Researcher: The target is a DUF3617 family protein from Hyphomicrobiales: MKLIGSAILIATLMTAISGQAQSAETGGSIFGTWKGKYAESCKAVRNETTEDFLVIGKKTVKRYEGNCAITKHTSKGASHIIQFLCETEGETVRDSLNITQLNANKISIAGAGEYERCK

The starting nanobody, numbered sequentially along its chain, is: AVQLQASGGGFVQPGGSLRLSCAASGFTFSNYYMGWFRQAPGKEREFVSAISRKGLDTYYADSVKGRFTISRDNSKNTVYLQMNSLRAEDTATYYCAANGSFNWENIEAYDYWGQGTQVTVSS

Backbone model:
């Protein structure tokens, strides 16, 4: 019985490590304040002196002078599709975000380019 | 009904200037990025310039940077393109378009299109 366990211990160790370690190293969250590449700084985003930003929450997408309600969030790995509705002046505008999370501090939005997380 | 009415095109000599206007109706103008695209004979329609919903941010194709200036007046539901230092290669039909999303460079993201105005740069 040569086993011993090396295989079982390795599997147990691998399982214990996987089960105990949070998958935080796999890419992070898409939720947060995101600065587009044409925004001067995250200070400009916080002071709303640029429109080139997004705030992605669990139920809302915020943009310059607009709060939008998320209607559907589909995710698969690092890929996210967020559908949302914005109401202003009595008009409902539908939109979507096709997001690839590149790392904890960077996302790519299809057609819009890369966004950096603001703290 | 949505309408985008582009105007201000014409004939101009190289080095000259033109100002295009695009008047909008039938939608909430201040919720839309506005863009200008152009199409020369035998070529694909291409991005020229875009402006954010409230006008804080502007974007330009490399070929027009420093020569063209986009602006908007949300009280008049109008977007403008000031074209200076015009060249023969700027000859095209210019189209204004409205984009309710943030994919401002992608032609397929634009929901509404104007009929276009002809700009011809020739000596």
């Amino acid at each position: 019985m040569k086993l011993i366990g090396s295989a079982i211990l390795i599997a147990t160790l691998m399982t214990a490590i996987s089960g105990q370690a949070q998958s935080a190293e796999t890419g992070g969250s898409i939720f947060g304040t995101w600065k587009g590449k044409y925004a001067e700084s995250c200070k400009a985003v916080r002071n709303e002196t640029t429109e080139d930003f997004l705030v992605i929450g669990k139920k809302t997408v915020k943009r310059y002078e607009g709060n939008c309600a998320i209607t559907k969030h589909t995710s698969k790995g690092a890929s996210h599709i967020i559908q949302f509705l914005c109401e202003t002046e009595g008009e409902t505008v539908r939109d979507s975000l096709n997001i690839t999370q590149l790392n904890a501090n960077k996302i790519s939005i299809a057609g819009a380019g890369e966004y950096e997380r603001c703290k | 009904a949505v309408q985008l009415q582009a105007s201000g095109g014409g004939f101009v000599q190289p080095g000259g200037s033109l100002r295009l206007s695009c008047a909008a109706s039938g939608f909430t103008f201040s919720n839309y990025y506005m863009g200008w695209f152009r199409q020369a004979p035998g070529k694909e329609r291409e991005f020229v310039s875009a402006i954010s919903r409230k006008g804080l941010d502007t974007y330009y194709a490399d070929s027009v940077k420093g020569r063209f200036t986009i602006s908007r007046d949300n009280s008049k539901n109008t977007v403008y393109l000031q074209m200076n230092s015009l060249r023969a290669e700027d000859t095209a039909t210019y189209y204004c378009a409205a984009n309710g999303s943030f994919n401002w460079e992608n032609i397929e993201a634009y929901d509404y299109w104007g009929q276009g105005t002809q700009v011809t740069v020739s000596s």

Every structure and effect on binding here is a computed prediction, not a measurement.

What happens in the first trial, with F27Y in the binder's CDR1?

Modeller: Predicted binding stays about the same, so the start remains the running best. Phe27 only grazes the target's Glu91, and Tyr27 makes no lasting contact, so the added hydroxyl appears to have no partner.

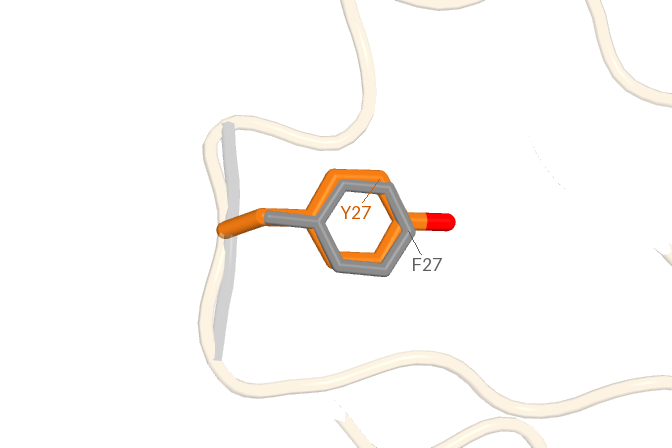
F27Y is shown with the old binder overlaid on the new pose, the old side chain gray and the new orange; target residues, blue in close-ups, are too distant to appear here. The close-ups each come from a single predicted structure, whose polar contacts are dashed; the text follows the consensus of the predictions, so the two can differ.

Researcher: What about K54I, in CDR2?

Modeller: It is predicted to weaken binding and is dropped. Lys54 hydrogen-bonds through its backbone to the target's Glu51 and lies against Glu51, Tyr64 and Glu65. A long, positive side chain plausibly suits that acidic patch, but the isoleucine variant cannot be placed reliably, so its contacts are unknown.

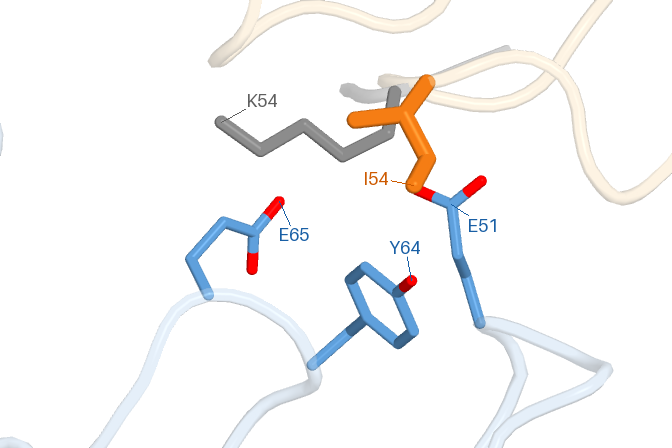
K54I is shown with target residues Glu51, Tyr64 and Glu65.

Researcher: And K54A at the same position?

Modeller: Alanine is also predicted to weaken binding, again without a dependable pose. Since a small side chain fares poorly too, isoleucine's branching is unlikely to be the whole problem. Lysine's charge or reach probably matters, and Lys54 stays.

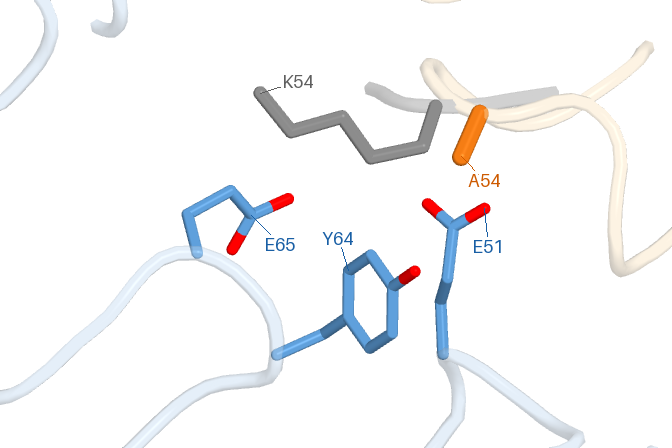
K54A is shown with target residues Glu51, Tyr64 and Glu65.

Researcher: How does T28S in CDR1 fare?

Modeller: It makes little difference to predicted binding and is not kept. Ser28 retains a hydrogen bond to the target's Glu91 but gives up threonine's backbone bond there and its packing against Glu89 and Glu91. The binder's Asp57 also loses its bond to the backbone of target Asp52. These contacts seem to count for little here.

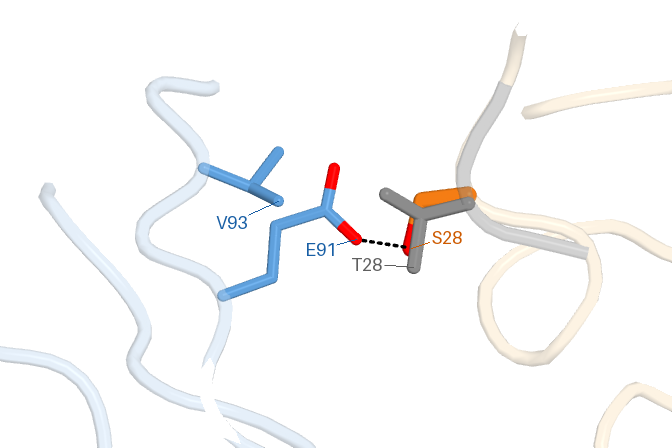
T28S is shown with target Glu91 and Val93, the old binder overlaid on the new pose.

Researcher: What does W104T do in CDR3?

Modeller: This change is predicted to strengthen binding, and the variant becomes the running best. Trp104 rests against the target's Tyr38, whereas Thr104 hydrogen-bonds to the backbone of Gly111. The binder's Ser101 also gains a hydrogen bond to target Asp95. Removing the bulky ring may let CDR3 settle into these polar contacts. That apparently outweighs the binder's Arg53 losing its packing against target Arg63, and its Asp57 nearing the like charge of target Glu51.

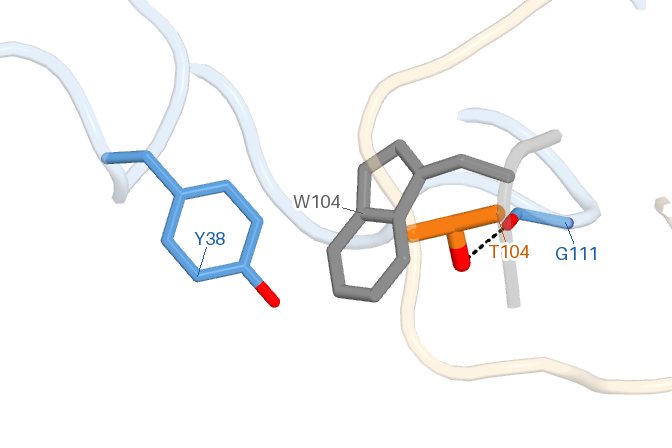
W104T is shown with target residues Tyr38 and Gly111.

Researcher: With Thr104 in place, what comes of D57E in CDR2?

Modeller: Binding is predicted to weaken, so Asp57 stays. Both acids hydrogen-bond to the target's Thr50 and the backbone of Glu51. Glutamate, however, loses the bond to the Asp52 backbone and presses against the negatively charged Glu51. Its extra methylene probably makes a poorer fit to this acidic loop.

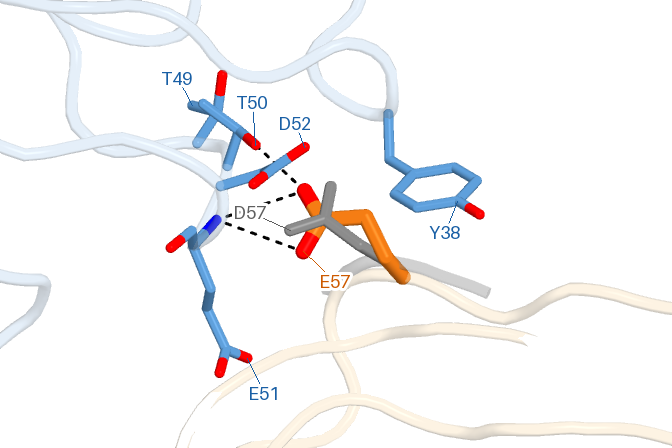
D57E is shown with target residues Tyr38, Thr49, Thr50, Glu51 and Asp52.

Researcher: And G100R, in CDR3?

Modeller: Predicted binding is essentially unchanged, and Gly100 is retained. Glycine only brushes the target's Arg63 and Asp95, while arginine lies against Val93 on a strand. It forms no salt bridge, which may be why the charge adds nothing evident.

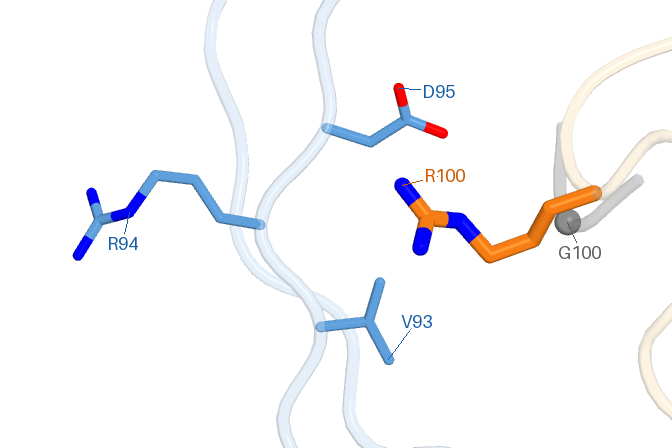
G100R is shown with target residues Val93, Arg94 and Asp95.

Researcher: What about Y59F, in CDR2?

Modeller: Binding is predicted to hold level, so the running best keeps Tyr59. Either ring sits against the target's Tyr38, suggesting that the hydroxyl is dispensable. The binder's Asn103 also settles against Tyr38, without clear benefit.

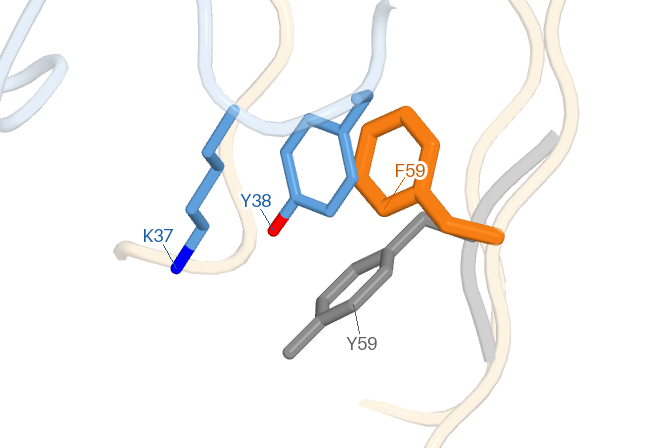
Y59F is shown with target residues Lys37 and Tyr38.

Researcher: How do T28K, S30Q, S52Y and N103M fare together, across all three CDRs?

Modeller: The set is predicted to weaken binding and is discarded. The new contacts look reasonable: Lys28 replaces a hydrogen bond to target Glu91 with a salt bridge, Gln30 hydrogen-bonds to Glu89, and Met103 packs against Tyr38. But Tyr52 trades serine's hydrogen bond to target Glu51 for one to Asp52. The bonds from binder Asp57 to the target's Asp52 backbone and from binder Ser101 to target Asp95 also disappear. The large ring might displace CDR2, though no single change can be blamed.

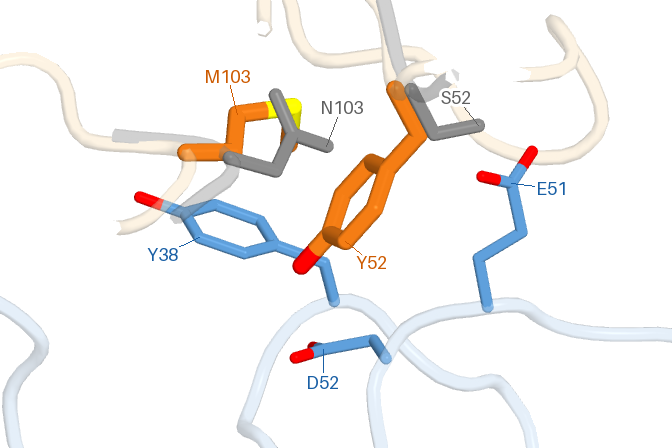
S52Y and N103M are shown with target residues Tyr38, Glu51 and Asp52.

Researcher: What of S52K, R53W and L56T in CDR2, with T104N in CDR3?

Modeller: They are predicted to weaken binding greatly, and none is kept. In the running best, Ser52, Arg53 and Leu56 all hydrogen-bond to the target's Glu51, the latter two through their backbones. Leu56 also nestles against Thr49, Thr50 and Tyr64, while Thr104 bonds to Gly111. The variant has no trustworthy pose, so disruption around Glu51 is only a plausible explanation.

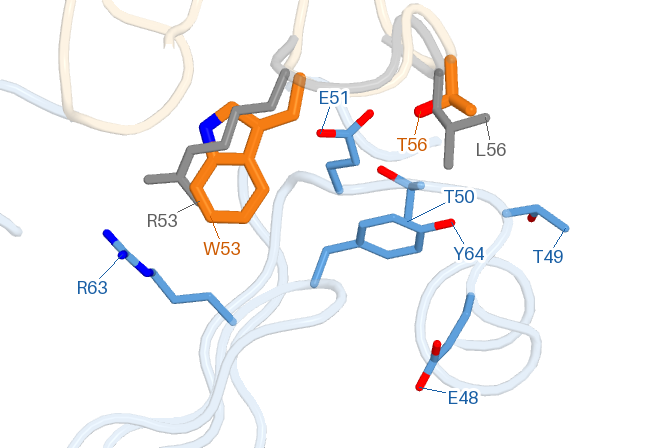
L56T and R53W are shown overlaid on the earlier design's pose, with target residues Glu48 to Glu51, Arg63 and Tyr64.

Researcher: And N31R in CDR1, Y59F in CDR2, and S101R and T104S in CDR3?

Modeller: Together they are predicted to strengthen binding, and all four enter the running best. Arg31 exchanges asparagine's hydrogen bond to target Thr88 for a salt bridge with Glu91. Arg101 turns serine's hydrogen bond to target Asp95 into a salt bridge and also bonds to the Ser96 backbone. Phe59 stays against target Tyr38, joined by the binder's Asn103, while Ser104 loses the bond to Gly111. Pairing arginines with acidic strand residues is a likely source of the gain, but neither is tested alone.

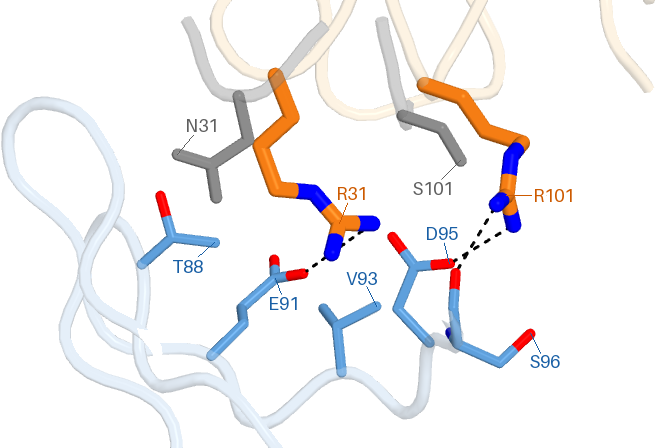
N31R and S101R are shown with target residues Thr88, Glu91, Val93, Asp95 and Ser96.

Researcher: What follows from S52G, L56V, D57N and F59P, all in CDR2?

Modeller: Predicted binding weakens sharply, leaving the running best as it is. The original residues at 52, 56 and 57 grip the target's Thr49 to Asp52 loop, and Phe59 meets Tyr38. No reliable pose emerges for the variant. Glycine removes a hydroxyl, valine shortens the reach, asparagine removes a charge and proline constrains the backbone, so any could contribute.

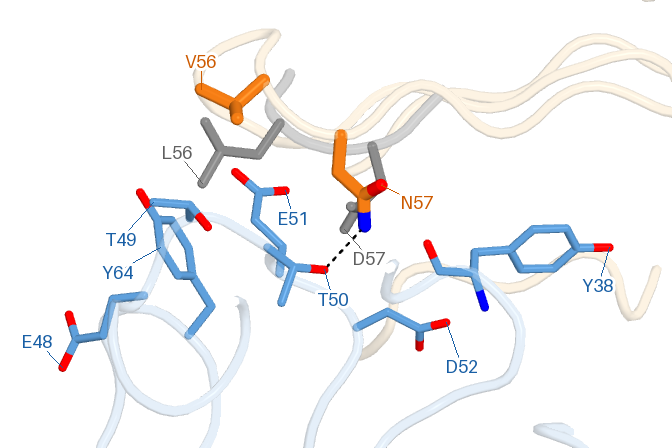
D57N and L56V are shown with target residues Tyr38, Glu48 to Asp52, and Tyr64.

Researcher: How about G55E in CDR2, with F102S, S104R and E105P in CDR3?

Modeller: This combination is predicted to weaken binding by a wide margin and is set aside. Ser102 loses phenylalanine's packing against the target's Leu97, Gly111 and Ala112. Pro105 touches target Tyr38 but forfeits glutamate's salt bridge with Lys37, and the bridge from binder Arg101 to Asp95 goes too. Glu55 keeps the backbone bond to target Glu51, and Arg104 reaches Ala112. The lost hydrophobic contact and charge pairs probably matter most, though their shares cannot be separated.

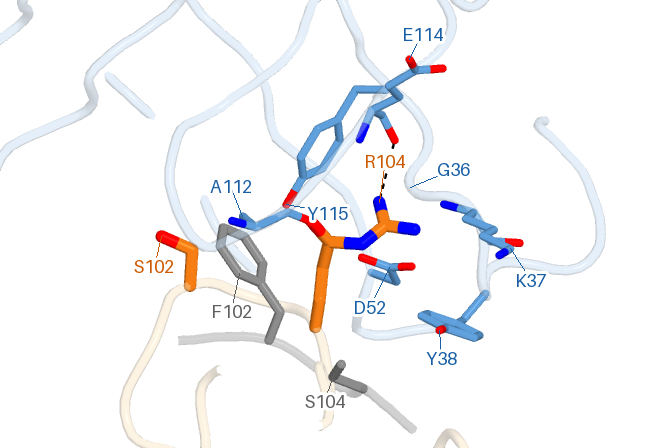
S104R and F102S are shown with target residues including Lys37, Tyr38 and Ala112, the old binder overlaid on the new pose.

Researcher: What does T28G do in CDR1?

Modeller: It leaves predicted binding much as it is, so Thr28 stays. In the running best, threonine only skims the target's Glu89, so little is lost when glycine makes no stable contact. A new backbone hydrogen bond from binder Glu105 to target Tyr38 brings no apparent gain.

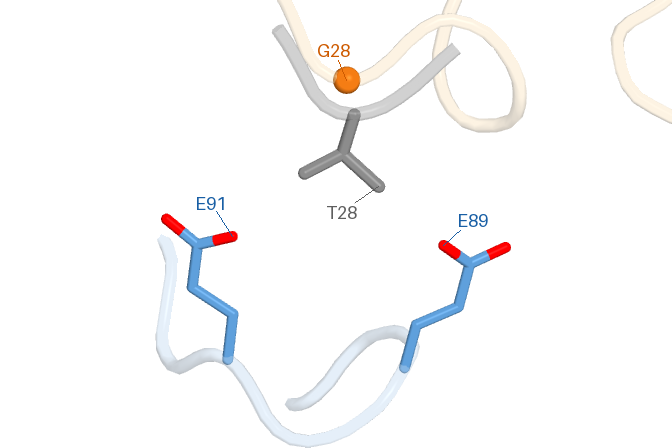
T28G is shown with target residues Glu89 and Glu91.

Researcher: And N103M alone, in CDR3?

Modeller: Methionine is predicted to strengthen binding and joins the running best. Both side chains lie against the target's Tyr38, so the contacts alone do not explain the gain, but a flexible, nonpolar chain may cover the aromatic ring better. The same change appears in an earlier, unfavorable combination, so a group's outcome need not apply to each member.

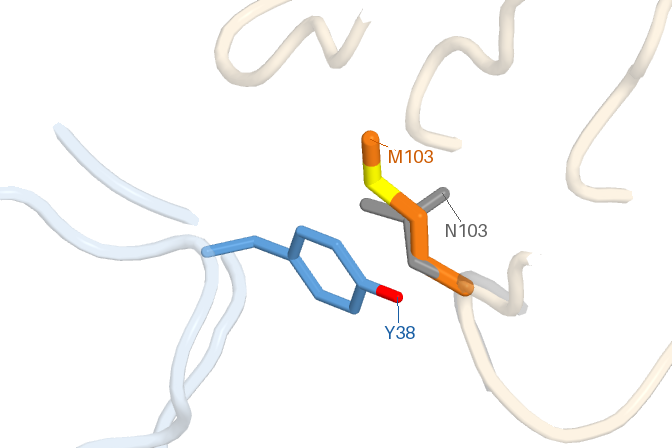
N103M is shown with target residue Tyr38.

Researcher: Which design is best overall?

Modeller: The one carrying N31R, Y59F, S101R, N103M and W104S relative to the start. It is predicted to bind far more strongly than the start, with a confidently modelled interface: AVQLQASGGGFVQPGGSLRLSCAASGFTFSRYYMGWFRQAPGKEREFVSAISRKGLDTFYADSVKGRFTISRDNSKNTVYLQMNSLRAEDTATYYCAANGRFMSENIEAYDYWGQGTQVTVSS

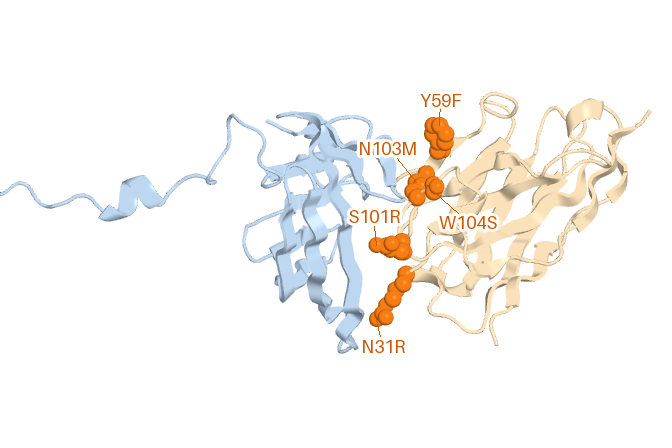
The final complex is shown with the target pale blue, the binder pale orange and the side chains that differ from the start as orange spheres.

Researcher: What does this target want from a binder?

Modeller: The predictions favor a CDR2 fitted around the target's Glu51, with hydrogen bonds from Ser52 and the backbone of residues 53 to 56. Lysine is preferred at 54 over isoleucine or alanine, and aspartate at 57 over glutamate, while Leu56 supplies packing.

They also favor designs with complementary charges: binder Arg31, Arg101 and Glu105 facing target Glu91, Asp95 and Lys37, respectively. Nonpolar contact comes from an aromatic ring at 59 and methionine at 103 against target Tyr38, and from Phe102 against Leu97 and Ala112. A small hydroxyl-bearing residue appears to suit 104 better than tryptophan.

Binder positions 27, 28 and 100 tolerate the changes tried. The predictions argue against remodelling several CDR2 contacts at once, or against combinations that strip CDR3 of Phe102 and its salt bridges.